The target is a CRM domain-containing protein from Desulfurococcaceae: MRKKERKVGEVLSEPARVRLGKNGINENVLNEIKRHLDEEKIIKVKVLKSLIKMGYEVNQVAEEVASALNAEIIDVRGHTFTLRSKPKRS

The starting antibody Fv, numbered sequentially along its heavy (H:) and light (L:) chains: VH: QVQLQQWGAGLLKPSETLSLTCGVYGESVRRSLRSWVRQPPGKRLEWIGEINLKGNPTYHPSLKSRVTISLDMSKNQFSLNLTSVTAADTAVYFCARSDLFIGNALDPWGQGTLVTVSS VL: DIQMTQSPSFVSASVGDRVTITCRASQGIPNNLAWYQQKPGKAPKLVIYAASKLASGVPSRFSGSGSGTEFTLTISSLQPEDFATYYCQHYDGLYSFGQGTKLEIK

The two are predicted to dock like this:
């Protein structure tokens, strides 16, 4: 399988690949984000207005998702955050 | 680990106001949605309402005219007031946290407070 | 309004038995269904979330399955401490609970 590698600048300038809404963060959503991280190493995620209206902060959501997936947060702007795969430990 | 502990008066006369408080330990009260749920003796759980991270409540339509849920940021607490109680409001009342990251399941719960409204 | 209906309302079973409890939604719902265990005089305790995920600290004899309108909670080998009432719950901006299933040990 051909490895897809994205530049950070490309990802930051494109629409988010995954959206998070009021129905919560479930295993299907986390698996979708993980799939993108495994294949492309970087993914942009949008926090939908329905969560923002409840008072969730984008940083808070980003930290929880990054922790759940053992990923690095490389950008937080507007209602989006961008994750990058961490290198595997030796 | 987040813990909820609740308190308030458990014996009321008809027409009085039920007032309960839930203390939040281990995180800010603003980190998650906070709910009140009640259970009349021998009956199912009934959701009363919730308050979001901004302090804006949503109430079950059947109770909306009598219920108020509030945040107290300085004490890291949230509260339930239910006005004009009757015997039908006799129940165990629970506070609970709605956890976005487990599909909005309620976890954890407070220990419960039996509120009895005398007839 | 989505209504949650549990069956059976009551189960009498022996230690070691396999027990299955069903929760039916009045229309199709996402897999954000939860199951709670409640013992007399105690608060409910989360057992299953997202229809099939085991909550922290819950024994592996508990499992959940289902999608759409029908969901199940299974206890593969009933233990004395599993004697309780079980509730399903759905969230769509409001919380909806099933009426409960009381599990008693013979």
């Amino acid at each position: 399988m051909r490895k897809k590698e994205r530049k950070v600048g490309e990802v930051l300038s494109e629409p988010a690949r995954v959206r998070l809404g009021k129905n919560g963060i479930n295993e299907n959503v986390l698996n979708e984000i993980k799939r993108h991280l495994d294949e492309e190493k970087i993914i942009k995620v949008k926090v939908l207005k329905s969560l923002i209206k409840m008072g969730y902060e984008v940083n808070q959501v980003a930290e929880e998702v990054a922790s759940a997936l053992n990923a690095e947060i490389i950008d937080v702007r507007g209602h989006t955050f961008t994750l990058r795969s961490k290198p595997k430990r030796s | 680990q987040v813990q909820l502990q609740q308190w308030g008066a458990g014996l009321l006369k008809p027409s009085e106001t039920l007032s309960l408080t839930c203390g939040v330990y281990g995180e800010s009260v603003r980190r998650s949605l906070r709910s009140w749920v009640r259970q009349p003796p021998g009956k199912r759980l009934e959701w009363i309402g919730e308050i979001n991270l901004k302090g804006n409540p949503t109430y079950h339509p059947s109770l909306k005219s009598r219920v108020t849920i509030s945040l107290d940021m300085s004490k890291n607490q949230f509260s339930l007031n239910l006005t004009s109680v009757t015997a039908a409001d006799t129940a165990v009342y629970f506070c609970a946290r709605s956890d976005l990251f487990i599909g909005n399941a309620l976890d954890p719960w407070g220990q419960g407070t039996l509120v009895t409204v005398s007839s | 309004d989505i209504q949650m209906t549990q069956s059976p309302s009551f189960v009498s079973a022996s230690v070691g038995d396999r027990v299955t409890i069903t929760c039916r939604a009045s229309q199709g719902i996402p897999n954000n269904l939860a199951w709670y265990q409640q013992k007399p005089g105690k608060a409910p305790k989360l057992v299953i979330y997202a229809a099939s995920k085991l909550a922290s600290g819950v024994p592996s004899r508990f499992s959940g399955s289902g999608s759409g309108t029908e969901f199940t909670l299974t206890i593969s080998s009933l233990q004395p401490e599993d004697f309780a009432t079980y509730y399903c719950q759905h969230y769509d901006g409001l919380y909806s609970f099933g009426q409960g299933t009381k599990l008693e040990i013979k």

Every structure and outcome here is computed, and none has been confirmed by experiment.

In what direction, if any, would proline in place of H:Gly103 move predicted binding?

Prediction: It stays about level, and the starting design remains the current lead. This CDR-H3 glycine only grazes target Asn23, Gly24 and Ile25, whereas proline rests against Asn23. H:Phe101 gains contacts, but H:Asn104 loses its hydrogen bond to the backbone of target Lys22, so gains and losses may cancel.

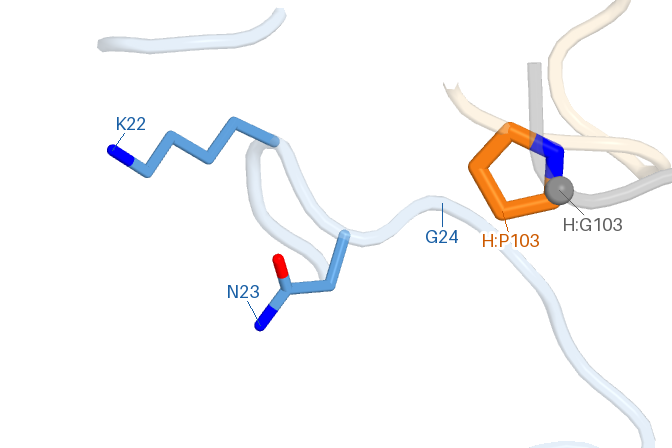
Proline in place of H:Gly103, with the old residue gray, the new one orange and target Lys22, Asn23 and Gly24 blue. These views use one predicted model apiece and draw its polar contacts as dashes; a bond that most other predictions lack is treated as absent in the text.

Is the variant with phenylalanine in place of L:Lys53 a stronger predicted binder than the current lead?

Prediction: Yes, stronger, and it becomes the current lead. The CDR-L2 lysine forms a salt bridge with target Glu27. Phenylalanine gives that up and lies across target Asn26, Glu27 and Asn28, suggesting that broad packing is worth more here than the charge pair. H:Gly103 also gains a backbone hydrogen bond with target Ile25.

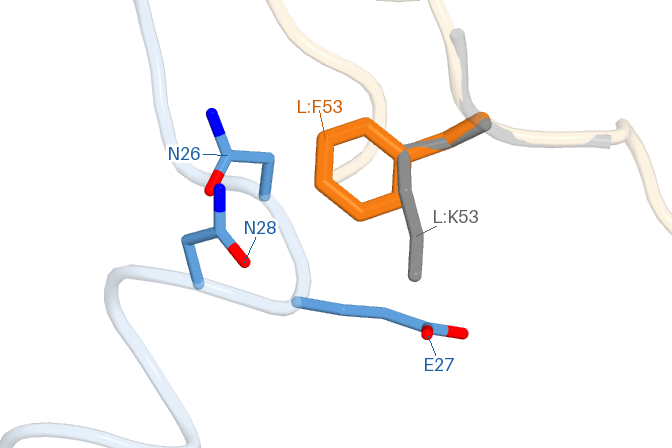
Phenylalanine in place of L:Lys53 beside target Asn26, Glu27 and Asn28, with the old binder laid onto the new pose.

Would I expect to regret ordering tryptophan in place of H:Asn52, glutamine in place of H:Leu53, serine in place of L:Asn32 and histidine in place of L:Phe53?

Prediction: Probably; modelled binding gets far worse. In the current lead, the CDR-H2 pair covers target Met54, Gly55 and Tyr56, L:Asn32 of CDR-L1 hydrogen-bonds to target Asn23, and L:Phe53 spans target Asn26 to Asn28. The variant cannot be placed reliably, and no single change can be blamed.

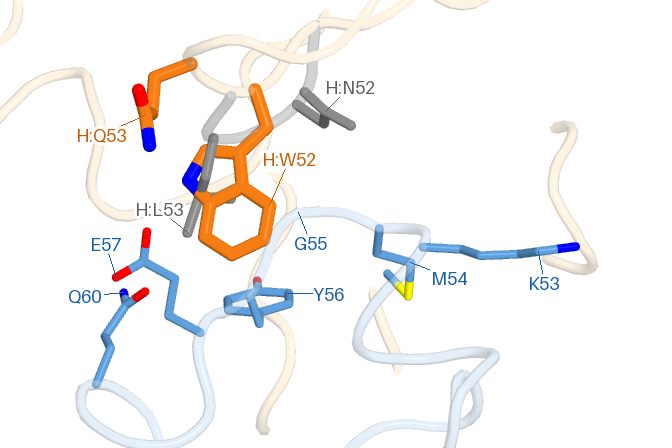
Tryptophan in place of H:Asn52 and glutamine in place of H:Leu53, overlaid on the earlier pose near target Met54, Gly55 and Tyr56.

Would the variant with glutamate in place of H:Ser98 be expected to outcompete the current lead?

Prediction: No, plausibly it would lose. The CDR-H3 serine brushes target Tyr56, while glutamate finds no lasting partner on the target. Some light-chain packing against target Asn23 and Asn26 also disappears. A longer, charged side chain may unsettle the loop and shift the fit.

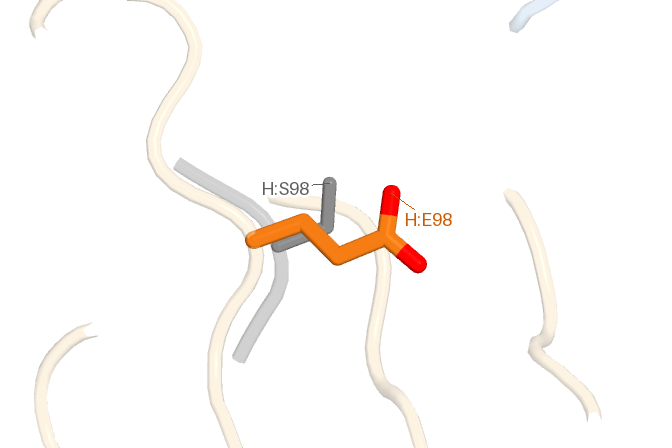
Glutamate in place of H:Ser98, with no target residue near enough to draw.

Is tighter binding predicted with phenylalanine in place of H:Leu33, proline in place of H:Leu53, alanine in place of H:Ser98 and valine in place of L:Ala51?

Prediction: No; computed binding is far weaker, and no dependable structure emerges. The original heavy-chain residues all meet target Tyr56 to some degree, with H:Leu33 of CDR-H1 also against target Met54. L:Ala51 has no consistent contact. Added bulk or proline's rigid backbone could spoil this patch, but their effects cannot be separated.

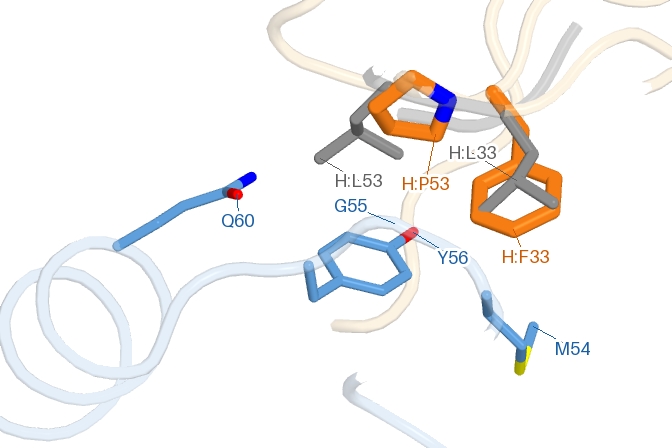
Phenylalanine in place of H:Leu33 and proline in place of H:Leu53, near target Met54, Gly55, Tyr56 and Gln60.

Which way, if any, would predicted binding move with arginine in place of H:Leu100, tryptophan in place of H:Phe101, glutamine in place of H:Ile102 and leucine in place of H:Gly103?

Prediction: Sharply downward. In the current lead, this CDR-H3 stretch makes backbone hydrogen bonds with target Ile25 and sets nonpolar side chains against target Ile25, Leu51, Tyr56 and Val65. The variant's position is uncertain, though new charge and bulk seem poorly suited to such a greasy surface.

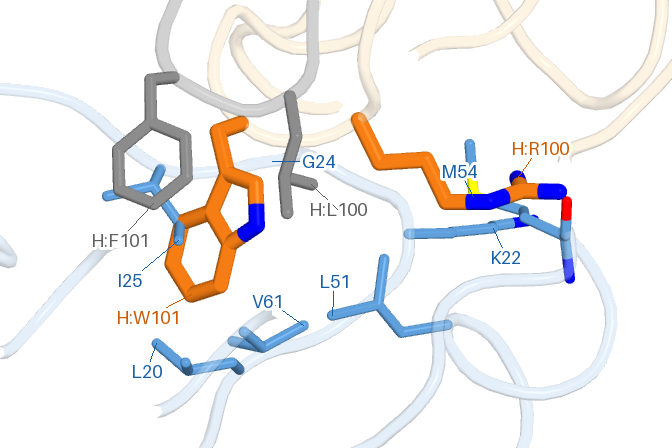
Arginine in place of H:Leu100 and tryptophan in place of H:Phe101, overlaid on the earlier pose near target Ile25, Leu51 and Val61.

Is a stronger binder expected from alanine in place of H:Leu33, phenylalanine in place of H:Leu100, threonine in place of L:Ala50 and arginine in place of L:Phe53?

Prediction: No, a much weaker one. H:Phe100 keeps leucine's contacts, and L:Thr50 in CDR-L2 settles against target Asn26. However, H:Ala33 loses target Met54 and scarcely reaches Tyr56, while L:Arg53 trades the ring's broad coverage for a salt bridge with target Glu27. Lost packing is a possible cause, though no change is isolated.

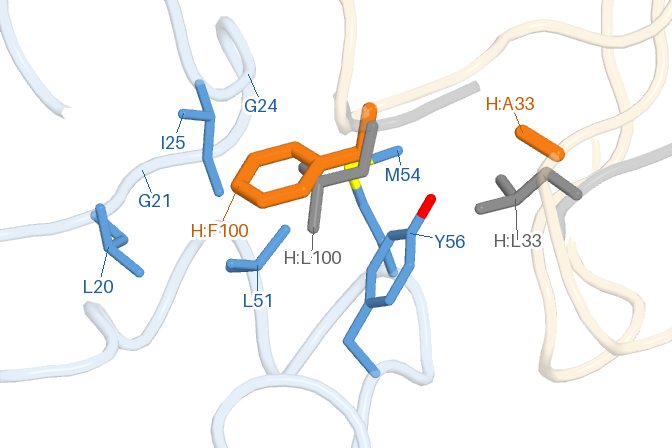
Phenylalanine in place of H:Leu100 and alanine in place of H:Leu33, near target Ile25, Leu51, Met54 and Tyr56.

Going by predicted binding, would I regret ordering tryptophan in place of H:Asn52, arginine in place of H:Phe101, leucine in place of L:Tyr91 and glutamate in place of L:Asp92?

Prediction: Probably; it gets far worse, with no trustworthy placement on the target. In the current lead, H:Asn52 and CDR-L3's L:Tyr91 both touch target Met54, and L:Asp92 skims target Lys22. H:Phe101 lies against target Ile25, Glu64 and Val65, and losing its nonpolar ring may be part of the cost.

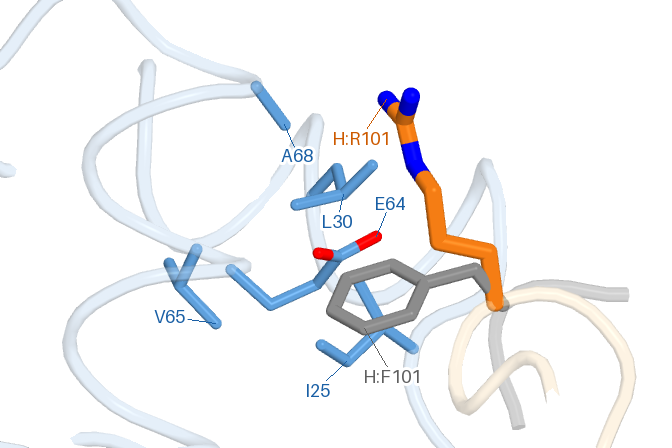
Arginine in place of H:Phe101, near target Ile25, Leu30, Glu64 and Val65.

Would a variant with serine in place of H:Asn56, serine in place of H:Asp99, tyrosine in place of H:Ile102 and phenylalanine in place of H:Asn104 be expected to outcompete the current lead?

Prediction: Yes, plausibly it would, and all these changes carry forward. H:Asn104 in CDR-H3 offers only a hydrogen bond to the backbone of target Lys22. Phenylalanine instead nestles among target Lys22, Asn23, Gly24, Leu51, Met54 and Tyr56. H:Ser56 in CDR-H2 and H:Ser99 in CDR-H3 make no steady contact, and H:Tyr102 only grazes target Ile25, all like their predecessors. The new phenylalanine is therefore the likeliest contributor, although it is not tested alone.

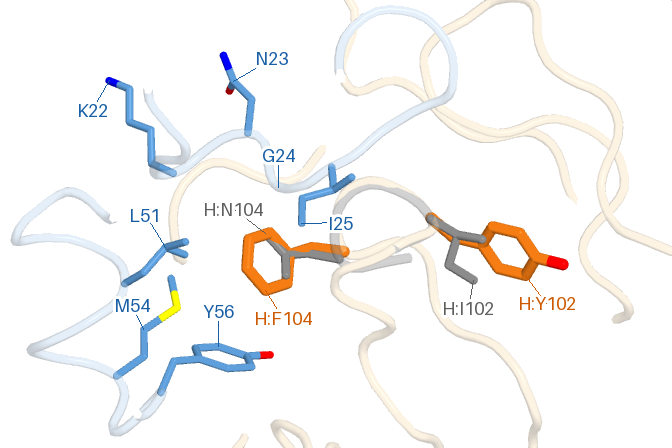
Phenylalanine in place of H:Asn104 and tyrosine in place of H:Ile102, near target Lys22 to Ile25, Leu51, Met54 and Tyr56.

Is the variant with lysine in place of L:Leu94 predicted to bind more tightly than the current lead?

Prediction: No, modelled binding is essentially unchanged, and leucine stays. Neither residue at this CDR-L3 position holds a contact with the target, which probably explains why the added charge matters so little.

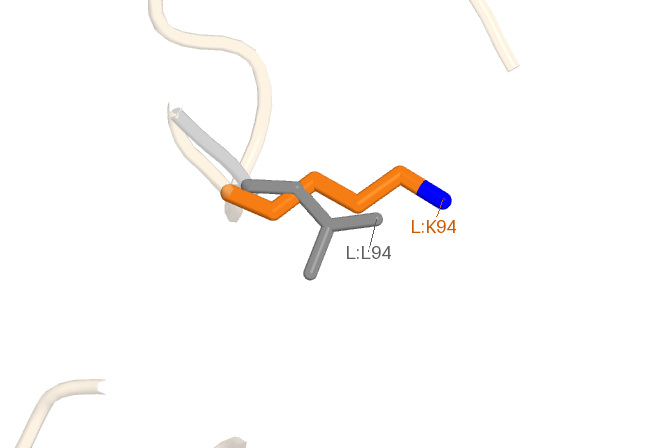
Lysine in place of L:Leu94, with no target residue close enough to show.

In what direction, if any, would predicted binding move with isoleucine in place of H:Leu53, arginine in place of H:Lys54, glutamate in place of H:Gly103 and asparagine in place of H:Phe104?

Prediction: Steeply downward. The changes remove the ring lying against target Leu51, Met54 and Tyr56, add charge where the backbone bonds to target Ile25, and alter the CDR-H2 residues touching target Gly55. Any of these could matter, and the modelled complex is too uncertain to say which.

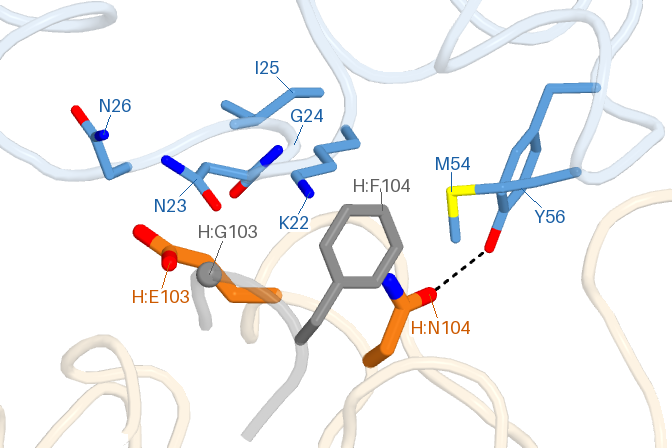
Asparagine in place of H:Phe104 and glutamate in place of H:Gly103, near target Lys22 to Asn26, Met54 and Tyr56.

Is the variant with serine in place of H:Gly103 a stronger predicted binder than the current lead?

Prediction: Yes, stronger, and it takes over as the current lead. Serine keeps the backbone hydrogen bond with target Ile25 and adds bonds to target Asn26 and the backbone of Asn23. Neighbouring H:Tyr102 also gains a backbone bond with target Ile25. A small hydroxyl side chain seems to suit this polar loop, and serine retains the backbone NH that proline lacks.

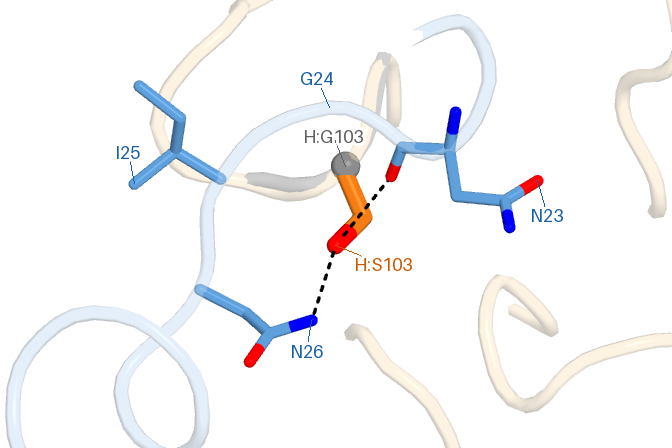
Serine in place of H:Gly103, beside target Asn23, Gly24, Ile25 and Asn26.

Is tryptophan in place of L:Phe53 something I'd expect to regret ordering?

Prediction: Not really; computed binding is about the same, and phenylalanine stays. Both rings lie against target Glu27 and Asn28. Tryptophan adds a hydrogen bond to Asn28 without evident benefit, so the shared aromatic face may be what counts.

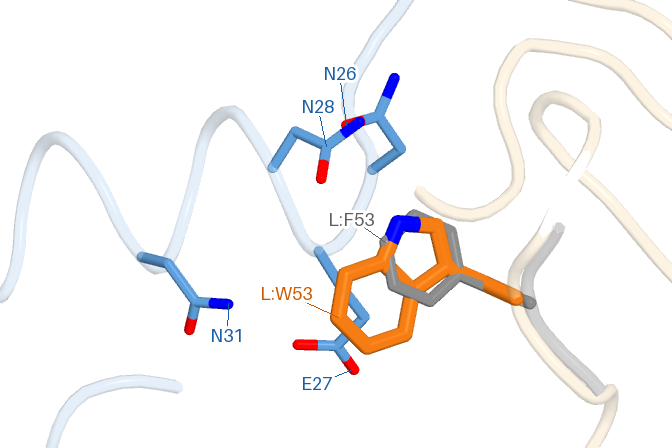
Tryptophan in place of L:Phe53, near target Asn26, Glu27, Asn28 and Asn31.

Would the variant with lysine in place of H:Phe101 be expected to outcompete the current lead?

Prediction: No, plausibly it would lose. Phenylalanine fits against target Ile25 and the helical residues Leu30, Glu64 and Val65. Lysine hardly reaches Ile25 or Glu64, and H:Arg31 in CDR-H1 switches its salt bridge from target Glu64 to Glu63. Despite the nearby acid, this site appears to prefer a nonpolar side chain to a positive charge.

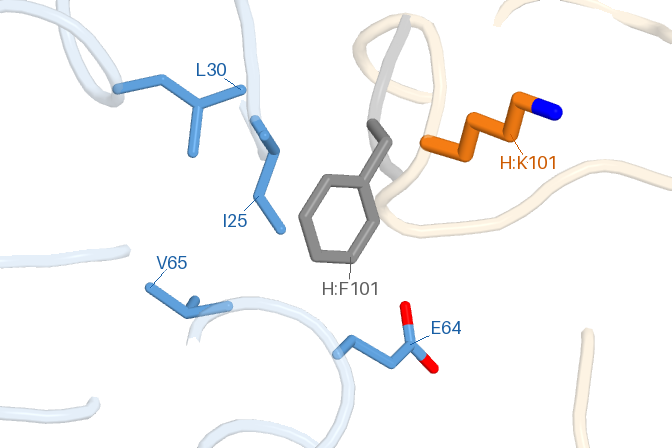
Lysine in place of H:Phe101, near target Ile25, Leu30, Glu64 and Val65.

Does methionine in place of H:Asn52 give tighter modelled binding than the current lead?

Prediction: No, it is essentially unchanged, so asparagine stays. Asparagine hydrogen-bonds to the backbone of target Lys53 and touches target Met54. Methionine instead lies against target Gly55 and Tyr56, while H:Leu53 loses its hold on those same residues. One contact seems simply to substitute for another.

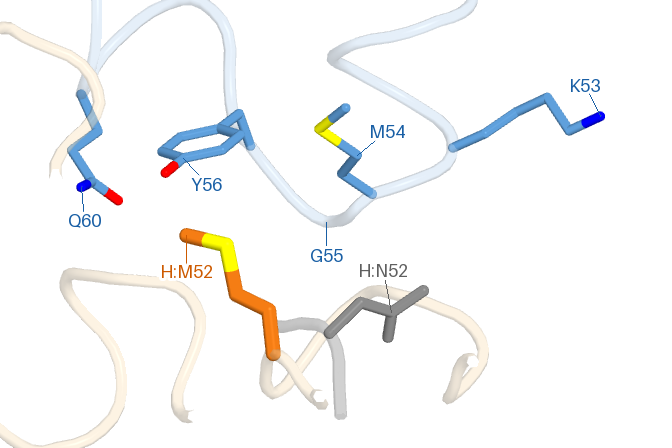
Methionine in place of H:Asn52, near target Lys53, Met54, Gly55 and Tyr56.

Which way, if any, would methionine in place of H:Leu53 move predicted binding?

Prediction: Neither way to speak of, and the current lead stands. Methionine preserves the packing against target Gly55 and Tyr56. The backbone bond with target Met54 is lost here, but H:Asn52 gains a bond to that backbone. A flexible side chain of similar size appears to be tolerated.

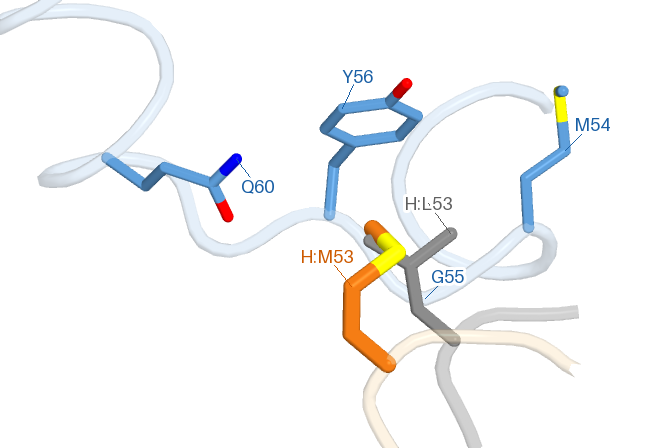
Methionine in place of H:Leu53, near target Met54, Gly55, Tyr56 and Gln60.

Is a stronger binder predicted with proline in place of H:Leu33, leucine in place of H:Phe101, glycine in place of H:Ser103 and asparagine in place of L:Phe53?

Prediction: No, a far weaker one. H:Pro33 only brushes target Met54, and H:Leu101 no longer reaches target Leu30 or Val65. H:Gly103 loses serine's hydrogen bonds, while L:Asn53 lets go of target Glu27 and Asn28. Each replacement is smaller, and the losses plausibly add up.

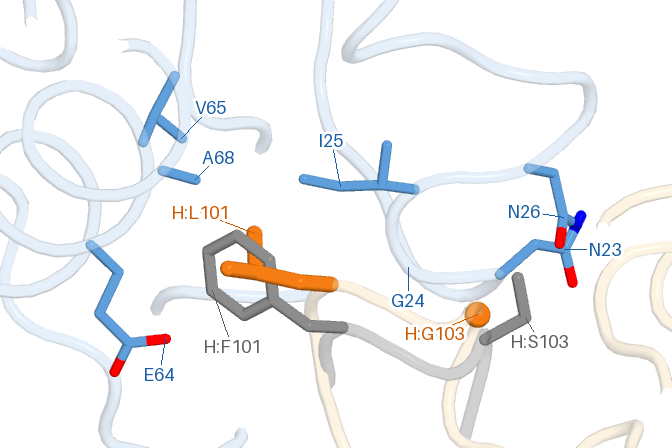
Leucine in place of H:Phe101 and glycine in place of H:Ser103, near target Asn23 to Asn26, Glu64 and Val65.

Would the variant with phenylalanine in place of H:Leu53 be expected to outcompete the current lead?

Prediction: No, plausibly it would lose by a wide margin. The ring still meets target Gly55 and Tyr56 and reaches Gln60, but the backbone bond with target Met54 goes, as do the bonds from H:Tyr102 to target Ile25 and H:Ser103 to target Asn26. Methionine here loses those same bonds without penalty, so they do not explain the drop alone. The rigid, bulky ring may be harder to accommodate.

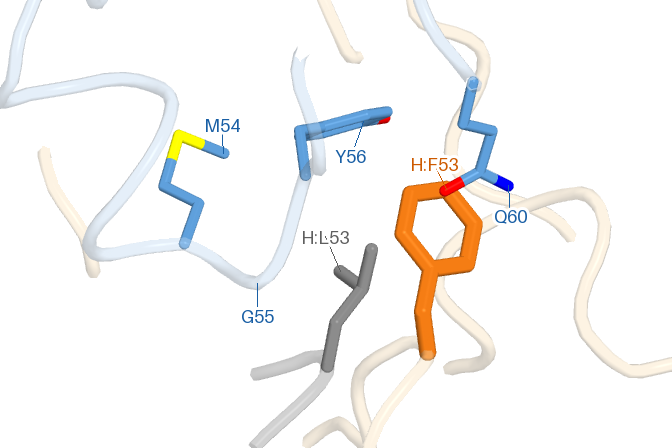
Phenylalanine in place of H:Leu53, near target Met54, Gly55, Tyr56 and Gln60.

The best design carries the new residues L:Phe53, H:Ser56, H:Ser99, H:Tyr102, H:Ser103 and H:Phe104. Its interface is confidently modelled, and it is predicted to bind far better than the starting design.

Its sequence is: VH: QVQLQQWGAGLLKPSETLSLTCGVYGESVRRSLRSWVRQPPGKRLEWIGEINLKGSPTYHPSLKSRVTISLDMSKNQFSLNLTSVTAADTAVYFCARSSLFYSFALDPWGQGTLVTVSS VL: DIQMTQSPSFVSASVGDRVTITCRASQGIPNNLAWYQQKPGKAPKLVIYAASFLASGVPSRFSGSGSGTEFTLTISSLQPEDFATYYCQHYDGLYSFGQGTKLEIK

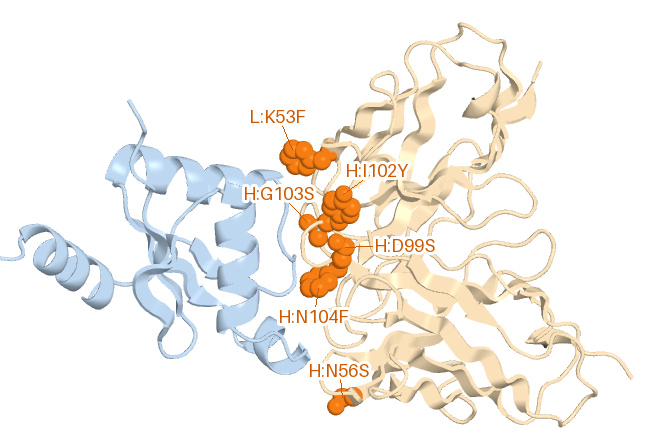
The final complex, with the target pale blue, the binder pale orange and side chains that differ from the start as orange spheres.

The predictions favor a binder centred on CDR-H3, with its backbone hydrogen-bonded to target Ile25. Nonpolar side chains carry the packing: H:Leu100 and H:Phe104 against target Leu51 and Tyr56, and H:Phe101 against target Ile25, Leu30 and Val65. The support for H:Leu100 and H:Phe104 comes from contacts and grouped changes only. Within this stretch, small, polar H:Ser103 is favored for bonding to target Asn23 and Asn26.

Around that centre, the predictions favor phenylalanine or tryptophan at L:53, lying across target Glu27 and Asn28, over a salt-bridging lysine. Leucine or methionine suits H:53 beside target Gly55 and Tyr56, and asparagine or methionine suits H:52. The best design also retains H:Leu33 against target Met54 and H:Arg31 paired with target Glu64. The predictions argue against lysine at H:101, glutamate at H:98, phenylalanine at H:53, and replacing several well-packed residues at once.